A phenylalanine on an exposed strand of nucleoside 2-deoxyribosyltransferase lies at the center of this site, offering a nanobody both an aromatic ring and a backbone available for hydrogen bonding. All structures here are modelled, and effects on binding are computed from them rather than measured.

Target: MTKIYLSGPMTGYPESNYPAFQKATNELRDAGHIVYSPHEFMPAGKPTVDQLRKAFAAYCKFICEEAEAIVLLPGWENSLGVSAELALAKNCQLEIIFYTGN

Starting nanobody: QVQLVESGGALVQPGGSLRLSCAASGFIFISNEERWYRQAPGKEREWVAGIDLLDGDTKYEDSVKGRFTISRDDARNTVYLQMNSLKPEDTAVYYCAKKVLTANKPGSWYWGQGTQVTVSS

The predicted pose of the binder on its target:
């Protein structure tokens, strides 16, 4: 059982990339892992700047305090949010894993 | 199906060179780290080299430093081990290894079947 932060691009994707997040989340939970994924914590509609900042702070808290691994969804290379989360994960010595599922 | 397939092993003379390949397929979750190990007859398997797939950092066992080079081709999902200035003591079955997520443990090593390298006159 590994505590996993799921990281991937959302902005500019159809449905904010929720289908990719959900598929990877289901596969990781079926394998017996604990998954923290942003797609499960974002409010419906268009969040305010304040809501986005609070969500990001929560993600950073989990990465720094709880996560043992970060899983990167396809498209992670060009995402500003992933870049920040990956820097934290590397500094916290999390295991880094690439998701290749389609 | 998950597979790691090593190839490129051969019989070579001392001082020769070989390039080993490790092709990965079927992995949904690929660890950032890949390693080469070797096992000579009657000996325990030993670590040879490793590569960090995100930033390209490489590490080598002391006896192979300067002679072996690990590299990658992301487009082919393949990692290579270039072996130069081969010596009889490099004779072994060479294995590539990848960490995988498992239900019971963070990161377990998955091994290929191995490829035989023989260095002799």
């Amino acid at each position: 059982m590994t505590k996993i932060y799921l990281s991937g691009p959302m902005t500019g994707y159809p449905e904010s990339n929720y289908p990719a997040f959900q598929k990877a989340t289901n596969e990781l939970r079926d394998a017996g892992h604990i998954v923290y994924s942003p797609h499960e914590f974002m409010p419906a509609g268009k969040p305010t700047v304040d809501q986005l900042r609070k969500a990001f702070a929560a993600y950073c808290k989990f990465i720094c305090e709880e996560a043992e691994a970060i899983v990167l969804l396809p498209g992670w290379e060009n995402s500003l949010g992933v870049s920040a989360e990956l820097a934290l994960a590397k500094n916290c010595q999390l295991e880094i894993i690439f998701y290749t599922g389609n | 199906q998950v597979q790691l397939v090593e190839s490129g092993g051969a019989l070579v003379q001392p001082g020769g060179s070989l390039r080993l390949s490790c092709a990965a397929s079927g992995f949904i979750f690929i660890s950032n780290e890949e390693r080469w190990y070797r096992q000579a007859p009657g000996k325990e398997r030993e670590w040879v080299a490793g590569i960090d797939l995100l930033d390209g950092d490489t590490k080598y066992e002391d006896s192979v430093k300067g002679r072996f080079t690990i590299s990658r081709d992301d487009a082919r999902n393949t990692v290579y081990l270039q072996m130069n200035s081969l010596k009889p003591e490099d004779t072994a079955v060479y294995y590539c290894a990848k960490k995988v997520l498992t239900a019971n443990k963070p990161g377990s090593w998955y091994w290929g079947q191995g490829t035989q390298v023989t260095v002799s006159s």

Numbering is sequential along each chain, not by an antibody scheme. The binder's first loop, CDR1, pairs with the target backbone at that phenylalanine, Phe98, and at Ile96 and Thr100. CDR2 sets Leu54 against a largely hydrophobic patch, while CDR3 reaches target Glu95 and Ile97. Each variant alters the baseline, the best binder design so far.

## Variant 1: positions 30, 33, 102

With Ile30 to Val, Glu33 to Lys and Thr102 to Phe, predicted binding is stronger. Val30 keeps the backbone bond to target Phe98, while Phe102 only grazes target His33. Lys33 replaces a negative charge near target Glu95, which may relieve repulsion, though its contribution is not isolated. All three substitutions enter the baseline.

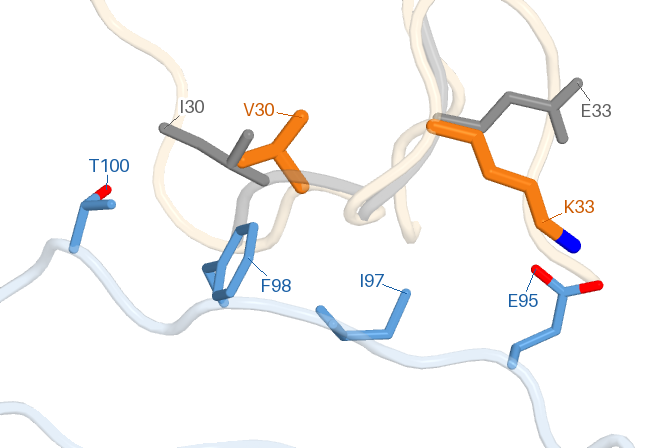
Ile30 to Val and Glu33 to Lys, with old side chains gray, new ones orange, and target Glu95, Ile97, Phe98 and Thr100 blue. Here and below, any dashes link polar atoms that lie close in one sampled model; the discussion ignores those that don't recur across predictions.

## Variant 2: positions 55, 101, 103

Combining Asp55 to Gln, Leu101 to Ile and Ala103 to Tyr is computed to be highly unfavorable. In the baseline, which stays, Asp55 brushes target Lys90 and Leu101 rests on target His33. The variant cannot be placed reliably, so contacts offer no explanation.

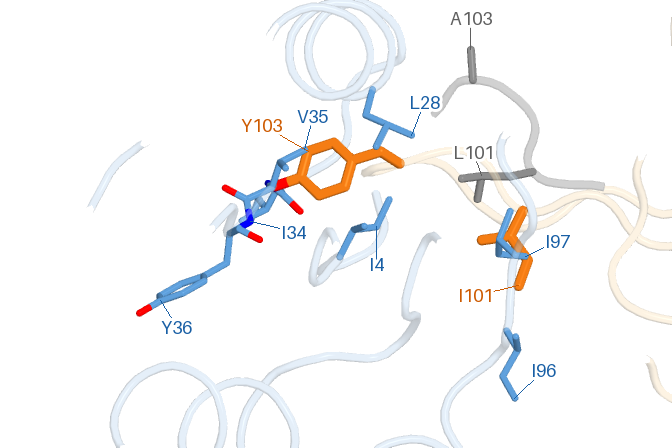
Leu101 to Ile and Ala103 to Tyr, overlaid on the baseline pose near target Ile4, Leu28 and Ile97.

## Variant 3: position 27

Phe27 to Asn lowers predicted affinity and is dropped. Binder residues 27 and 28 each lose a backbone hydrogen bond to target Thr100. The ring itself has no evident target contact, so it may instead support the shape of CDR1.

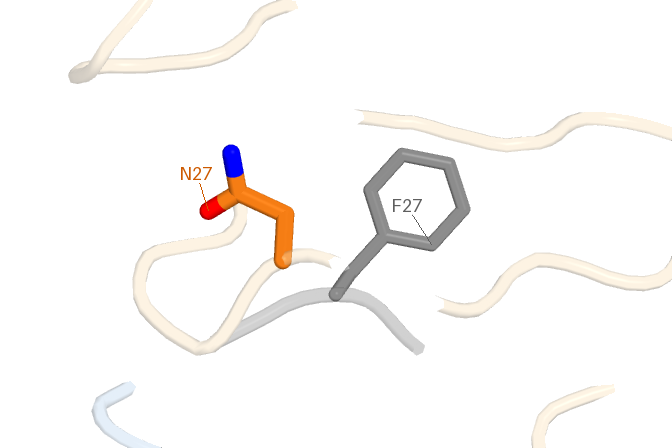
Phe27 to Asn, with no target residue near enough to draw.

## Variant 4: positions 31, 54, 103

Ser31 to Ile, Leu54 to Glu and Ala103 to Lys make predicted binding much weaker. Ile31 and Lys103 gain packing, but Glu54 loses leucine's contacts with target Trp76, Leu86 and Ile96. Placing a carboxylate on this oily patch plausibly outweighs the gains. The baseline stands.

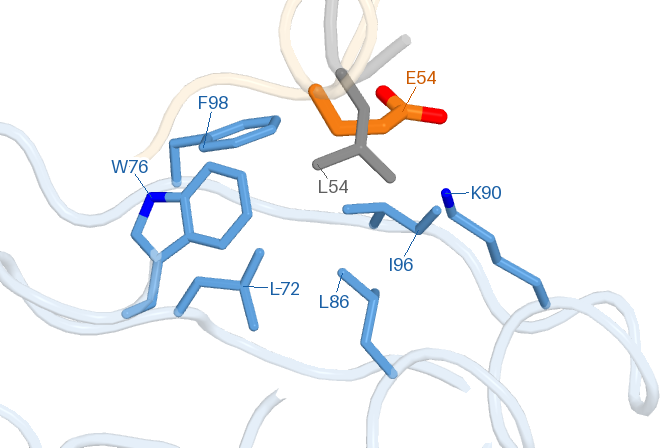
Leu54 to Glu beside target Trp76, Leu86, Lys90, Ile96 and Phe98.

## Variant 5: positions 30, 32

Predicted affinity decreases sharply with Val30 to Ser and Asn32 to Met, and neither is kept. The original residues pair with the backbone of target Phe98 and Ile96. Their replacements might disturb that pairing, but no dependable model shows how.

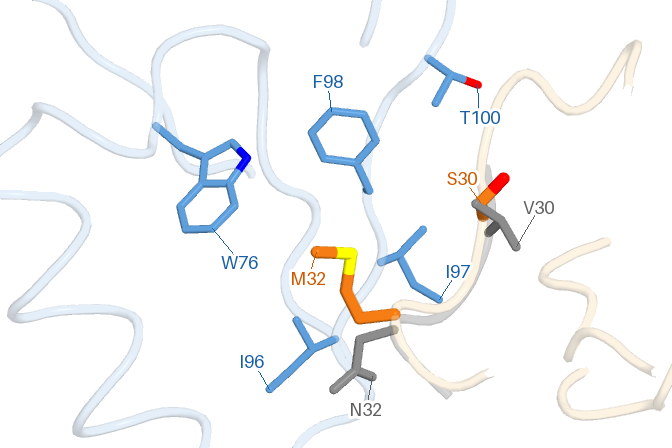
Val30 to Ser and Asn32 to Met near target Trp76, Ile96 and Phe98.

## Variant 6: position 107

With Gly107 to Pro, the nanobody is predicted to bind much more tightly. Glycine has no stable target contact, whereas proline lies against target Glu95. Binder Lys33 also gains a salt bridge to that glutamate, and Leu101 meets target Ile97. Proline restricts the backbone and may hold CDR3 in a suitable shape. This becomes the baseline.

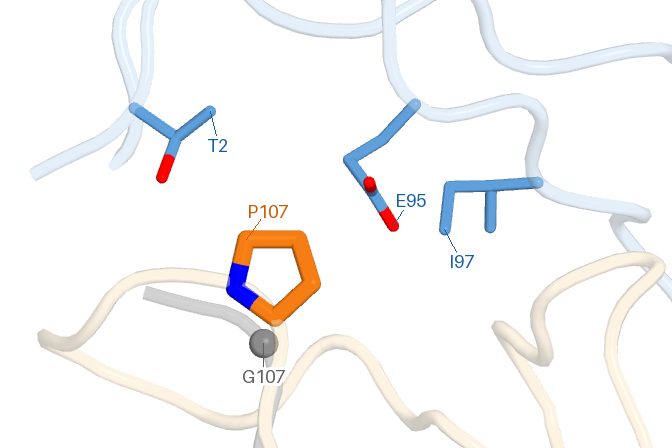
Gly107 to Pro beside target Thr2, Glu95 and Ile97.

## Variant 7: positions 30, 33

The reversions Val30 to Ile and Lys33 to Glu are computed to be strongly unfavorable. Ile30 keeps its backbone bond and adds packing against target Phe98, but Glu33 loses the salt bridge to target Glu95. Charge reversal seems the likelier cause. Neither substitution is retained.

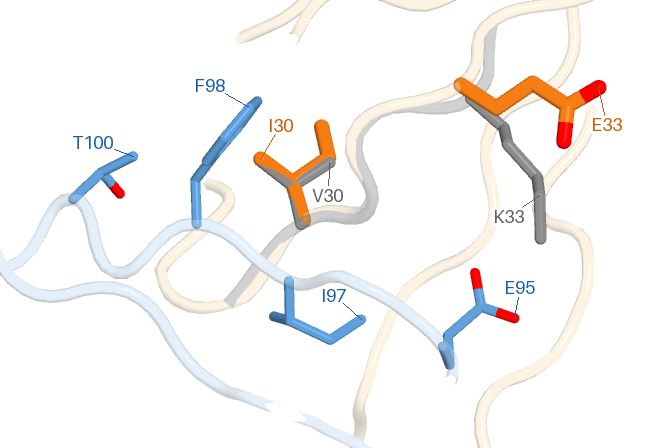
Val30 to Ile and Lys33 to Glu near target Glu95 and Phe98.

## Variant 8: positions 28, 101, 107

After Ile28 to Ser, Leu101 to Ile and Pro107 to Trp, predicted binding is weaker. Ser28 trades contact with target Tyr99 for a hydrogen bond to target Asn102, and Ile101 keeps leucine's partners. Trp107 touches more of the target than proline, yet the binder's Lys33 salt bridge and Phe102 backbone bond disappear, perhaps offsetting that gain. The baseline is unchanged.

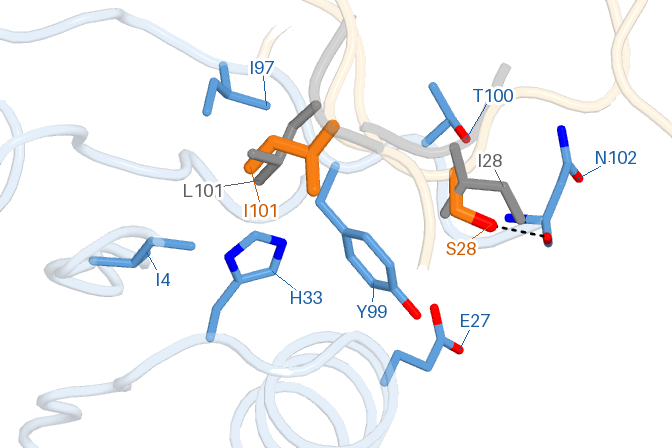
Ile28 to Ser and Leu101 to Ile near target His33, Ile97, Tyr99 and Asn102.

## Variant 9: positions 30, 99, 104

Val30 to Met, Lys99 to Asn and Asn104 to Val greatly decrease predicted affinity and are discarded. Backbone bonds at positions 30 and 104 survive, but positions 33 and 99 lose their salt bridges to target Glu95. A new bridge from binder Asp55 to target Lys90 apparently cannot compensate.

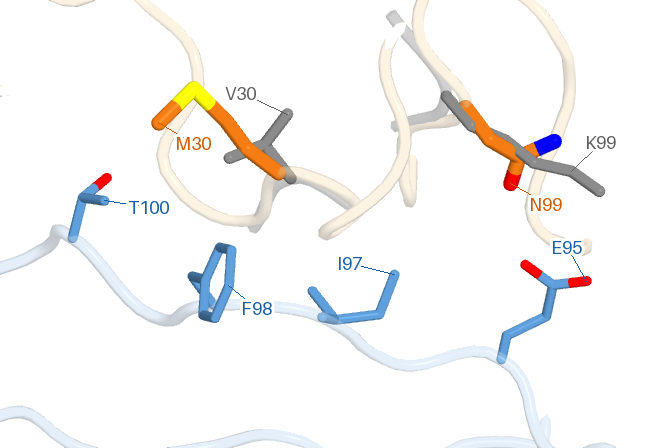
Val30 to Met and Lys99 to Asn near target Glu95 and Phe98.

## Variant 10: positions 28, 31

Predicted affinity increases with Ile28 to His and Ser31 to Thr. His28 gives up packing against target Tyr99, but its polar ring can hydrogen-bond, and it now engages target Glu27 and Gly101. Thr31, one methyl larger than serine, firms up a glancing contact with target Glu95. Either could account for the gain, and both join the baseline.

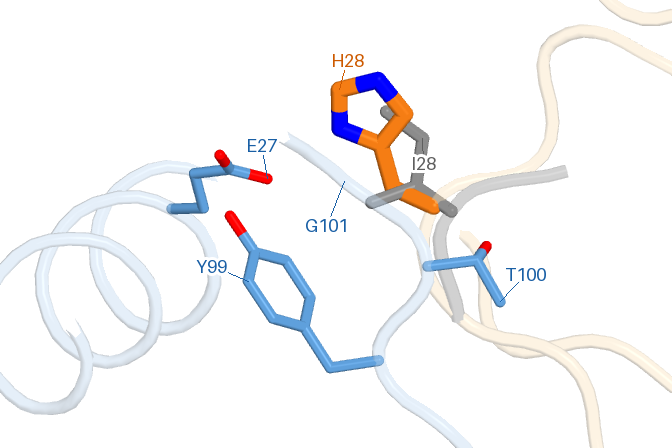
Ile28 to His beside target Glu27, Tyr99, Thr100 and Gly101.

## Variant 11: positions 28, 29

The variant with His28 to Trp and Phe29 to Ile is predicted to bind far more weakly. Trp28 spreads across more surface but lacks the hydrogen bond to target Glu27. Ile29 loses target Glu27, Leu28 and Tyr99, suggesting that it cannot fill the space the phenyl ring occupies. The baseline holds.

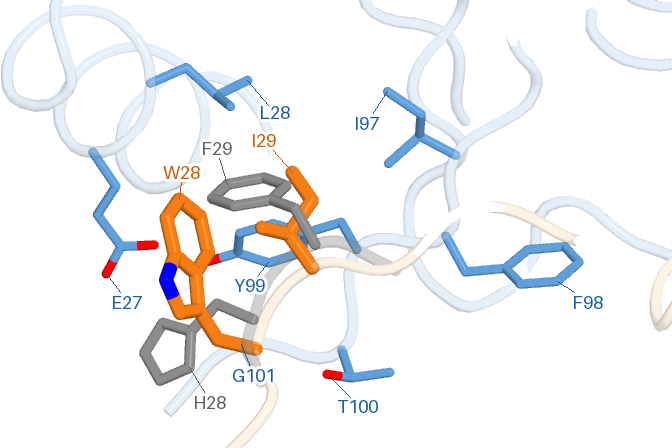
His28 to Trp and Phe29 to Ile near target Glu27, Leu28, Ile97 and Tyr99.

## Variant 12: positions 30, 31

Together, Val30 to Met and Thr31 to Trp are computed to be very unfavorable and are set aside. Met30 loses valine's packing against target Phe98. Trp31 hydrogen-bonds to target Glu95, but that glutamate loses its bridge to binder Lys33 and its packing with Lys99 and Pro107. The bulky indole may crowd these neighbors.

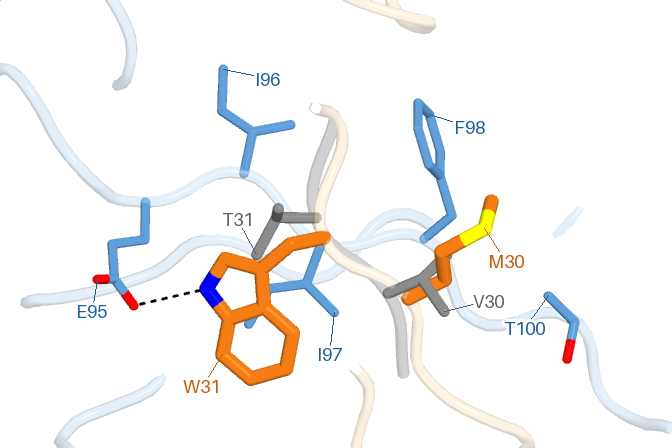
Val30 to Met and Thr31 to Trp near target Glu95, Ile97 and Phe98.

## Variant 13: positions 99, 102

Lys99 to Arg and Phe102 to Thr leave predicted binding essentially unchanged, so the baseline stays. Arginine preserves the positive charge and the salt bridge to target Glu95. Position 102 bonds to target His33 through its backbone, which either residue can supply.

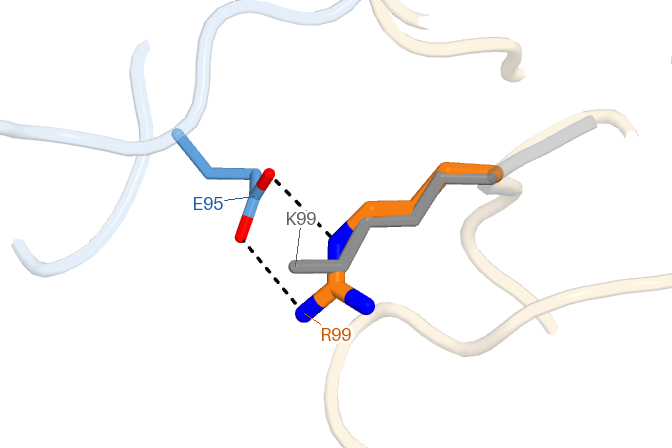
Lys99 to Arg beside target Glu95.

## Variant 14: positions 28, 54, 101

Predicted binding is far weaker with His28 to Asn, Leu54 to Phe and Leu101 to Asp, and none is adopted. No trustworthy complex emerges, leaving the cause open. Both leucines touch hydrophobic target residues in the baseline, where extra bulk or charge could be costly.

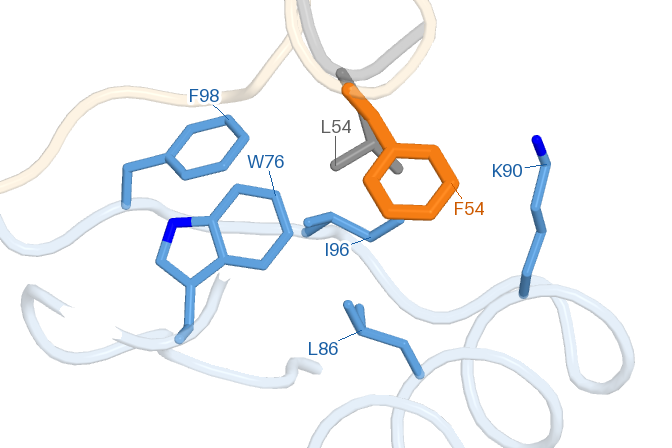
Leu54 to Phe near target Trp76, Leu86, Ile96 and Phe98.

## Variant 15: position 54

On its own, Leu54 to His is computed to be unfavorable. Histidine retains target Lys90 but loses Trp76, Leu86, Ile96 and Phe98, and binder Asn32 loses its backbone bond to target Ile96. As with glutamate, a polar side chain appears poorly matched to this patch. Leucine stays.

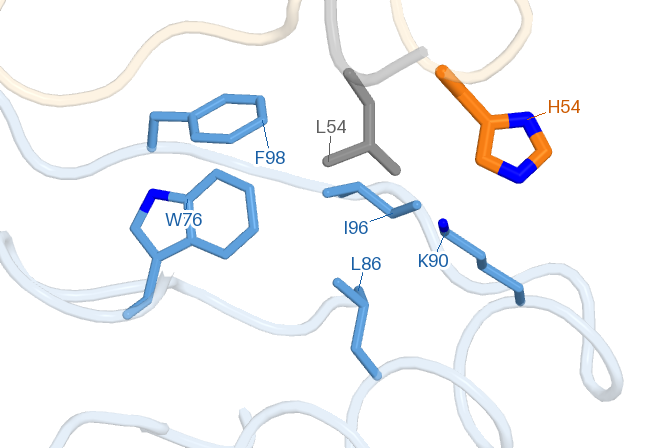
Leu54 to His beside target Trp76, Leu86, Lys90, Ile96 and Phe98.

## Variant 16: positions 30, 107

With Val30 to Tyr and Pro107 to Tyr, predicted affinity decreases steeply. The rings add contacts with target Thr100 and Ile97, respectively, but binder His28 loses a hydrogen bond to Thr100 and Lys33 loses its salt bridge. Added bulk or lost rigidity could be responsible. The baseline remains.

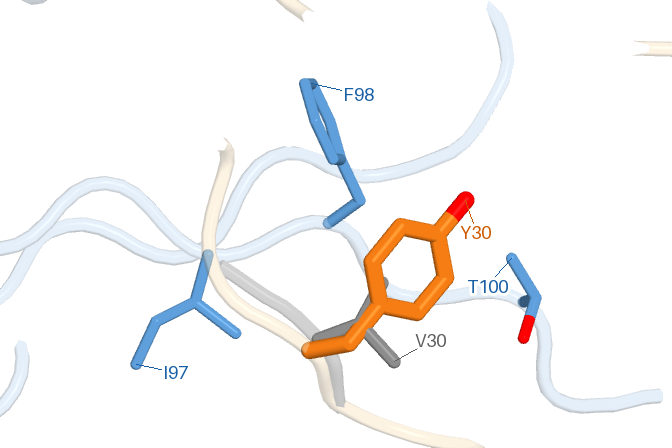
Val30 to Tyr near target Ile97, Phe98 and Thr100.

## Variant 17: positions 29, 101

Phe29 to Leu and Leu101 to Gly give much weaker predicted binding and are not carried forward. Both shrink side chains that cover target Ile97 and its surroundings. Lost hydrophobic packing is a reasonable guess, but the variant's placement is too uncertain to confirm it.

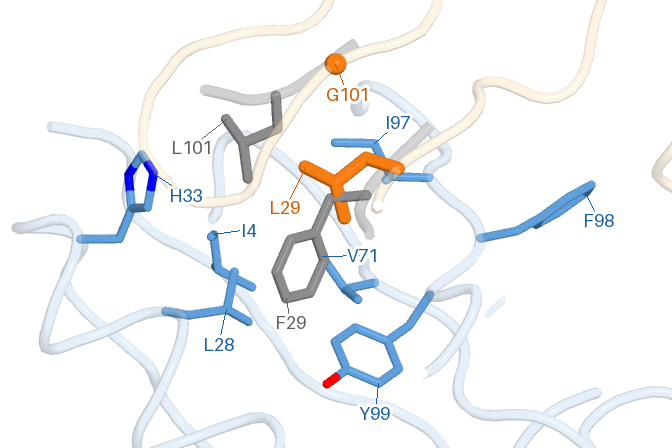
Phe29 to Leu and Leu101 to Gly near target Leu28, His33, Val71 and Ile97.

## The resulting design

Variant 10 is the best overall and is predicted to bind much more tightly than the start. It carries Ile28 to His, Ile30 to Val, Ser31 to Thr, Glu33 to Lys, Thr102 to Phe and Gly107 to Pro.

Final nanobody: QVQLVESGGALVQPGGSLRLSCAASGFHFVTNKERWYRQAPGKEREWVAGIDLLDGDTKYEDSVKGRFTISRDDARNTVYLQMNSLKPEDTAVYYCAKKVLFANKPPSWYWGQGTQVTVSS

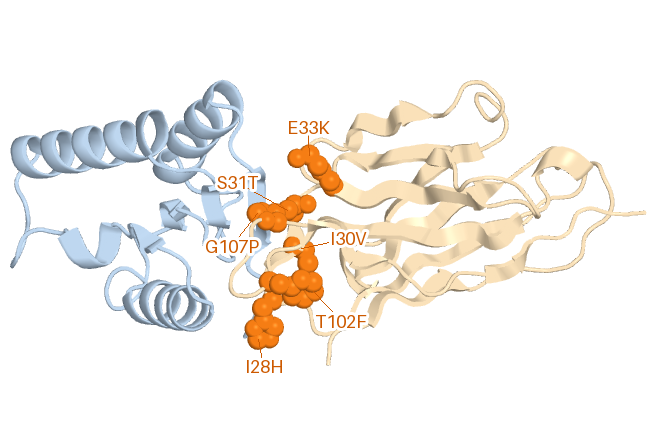
The final complex, with the target pale blue, the binder pale orange and side chains that differ from the start as orange spheres.

## What this target wants

The predictions favor a CDR1 whose backbone, at positions 28, 30 and 32, pairs with target Thr100, Phe98 and Ile96. The preferred loop keeps Phe27 and Asn32, with a hydrogen-bonding His28 and compact Val30 and Thr31. Binder Phe29, Leu54 and Leu101 supply hydrophobic packing, although among these only Leu54 is tested alone.

Around target Glu95, the predictions favor positive side chains at binder positions 33 and 99, with lysine or arginine at the latter, and a rigid proline at 107. They argue against polar residues at 54, removing those positive charges, and combinations that shrink Phe29 or put large aromatics at 30, 31 or 107. Those aromatics add contacts, but each comes with the loss of the Lys33 salt bridge and weaker predicted binding.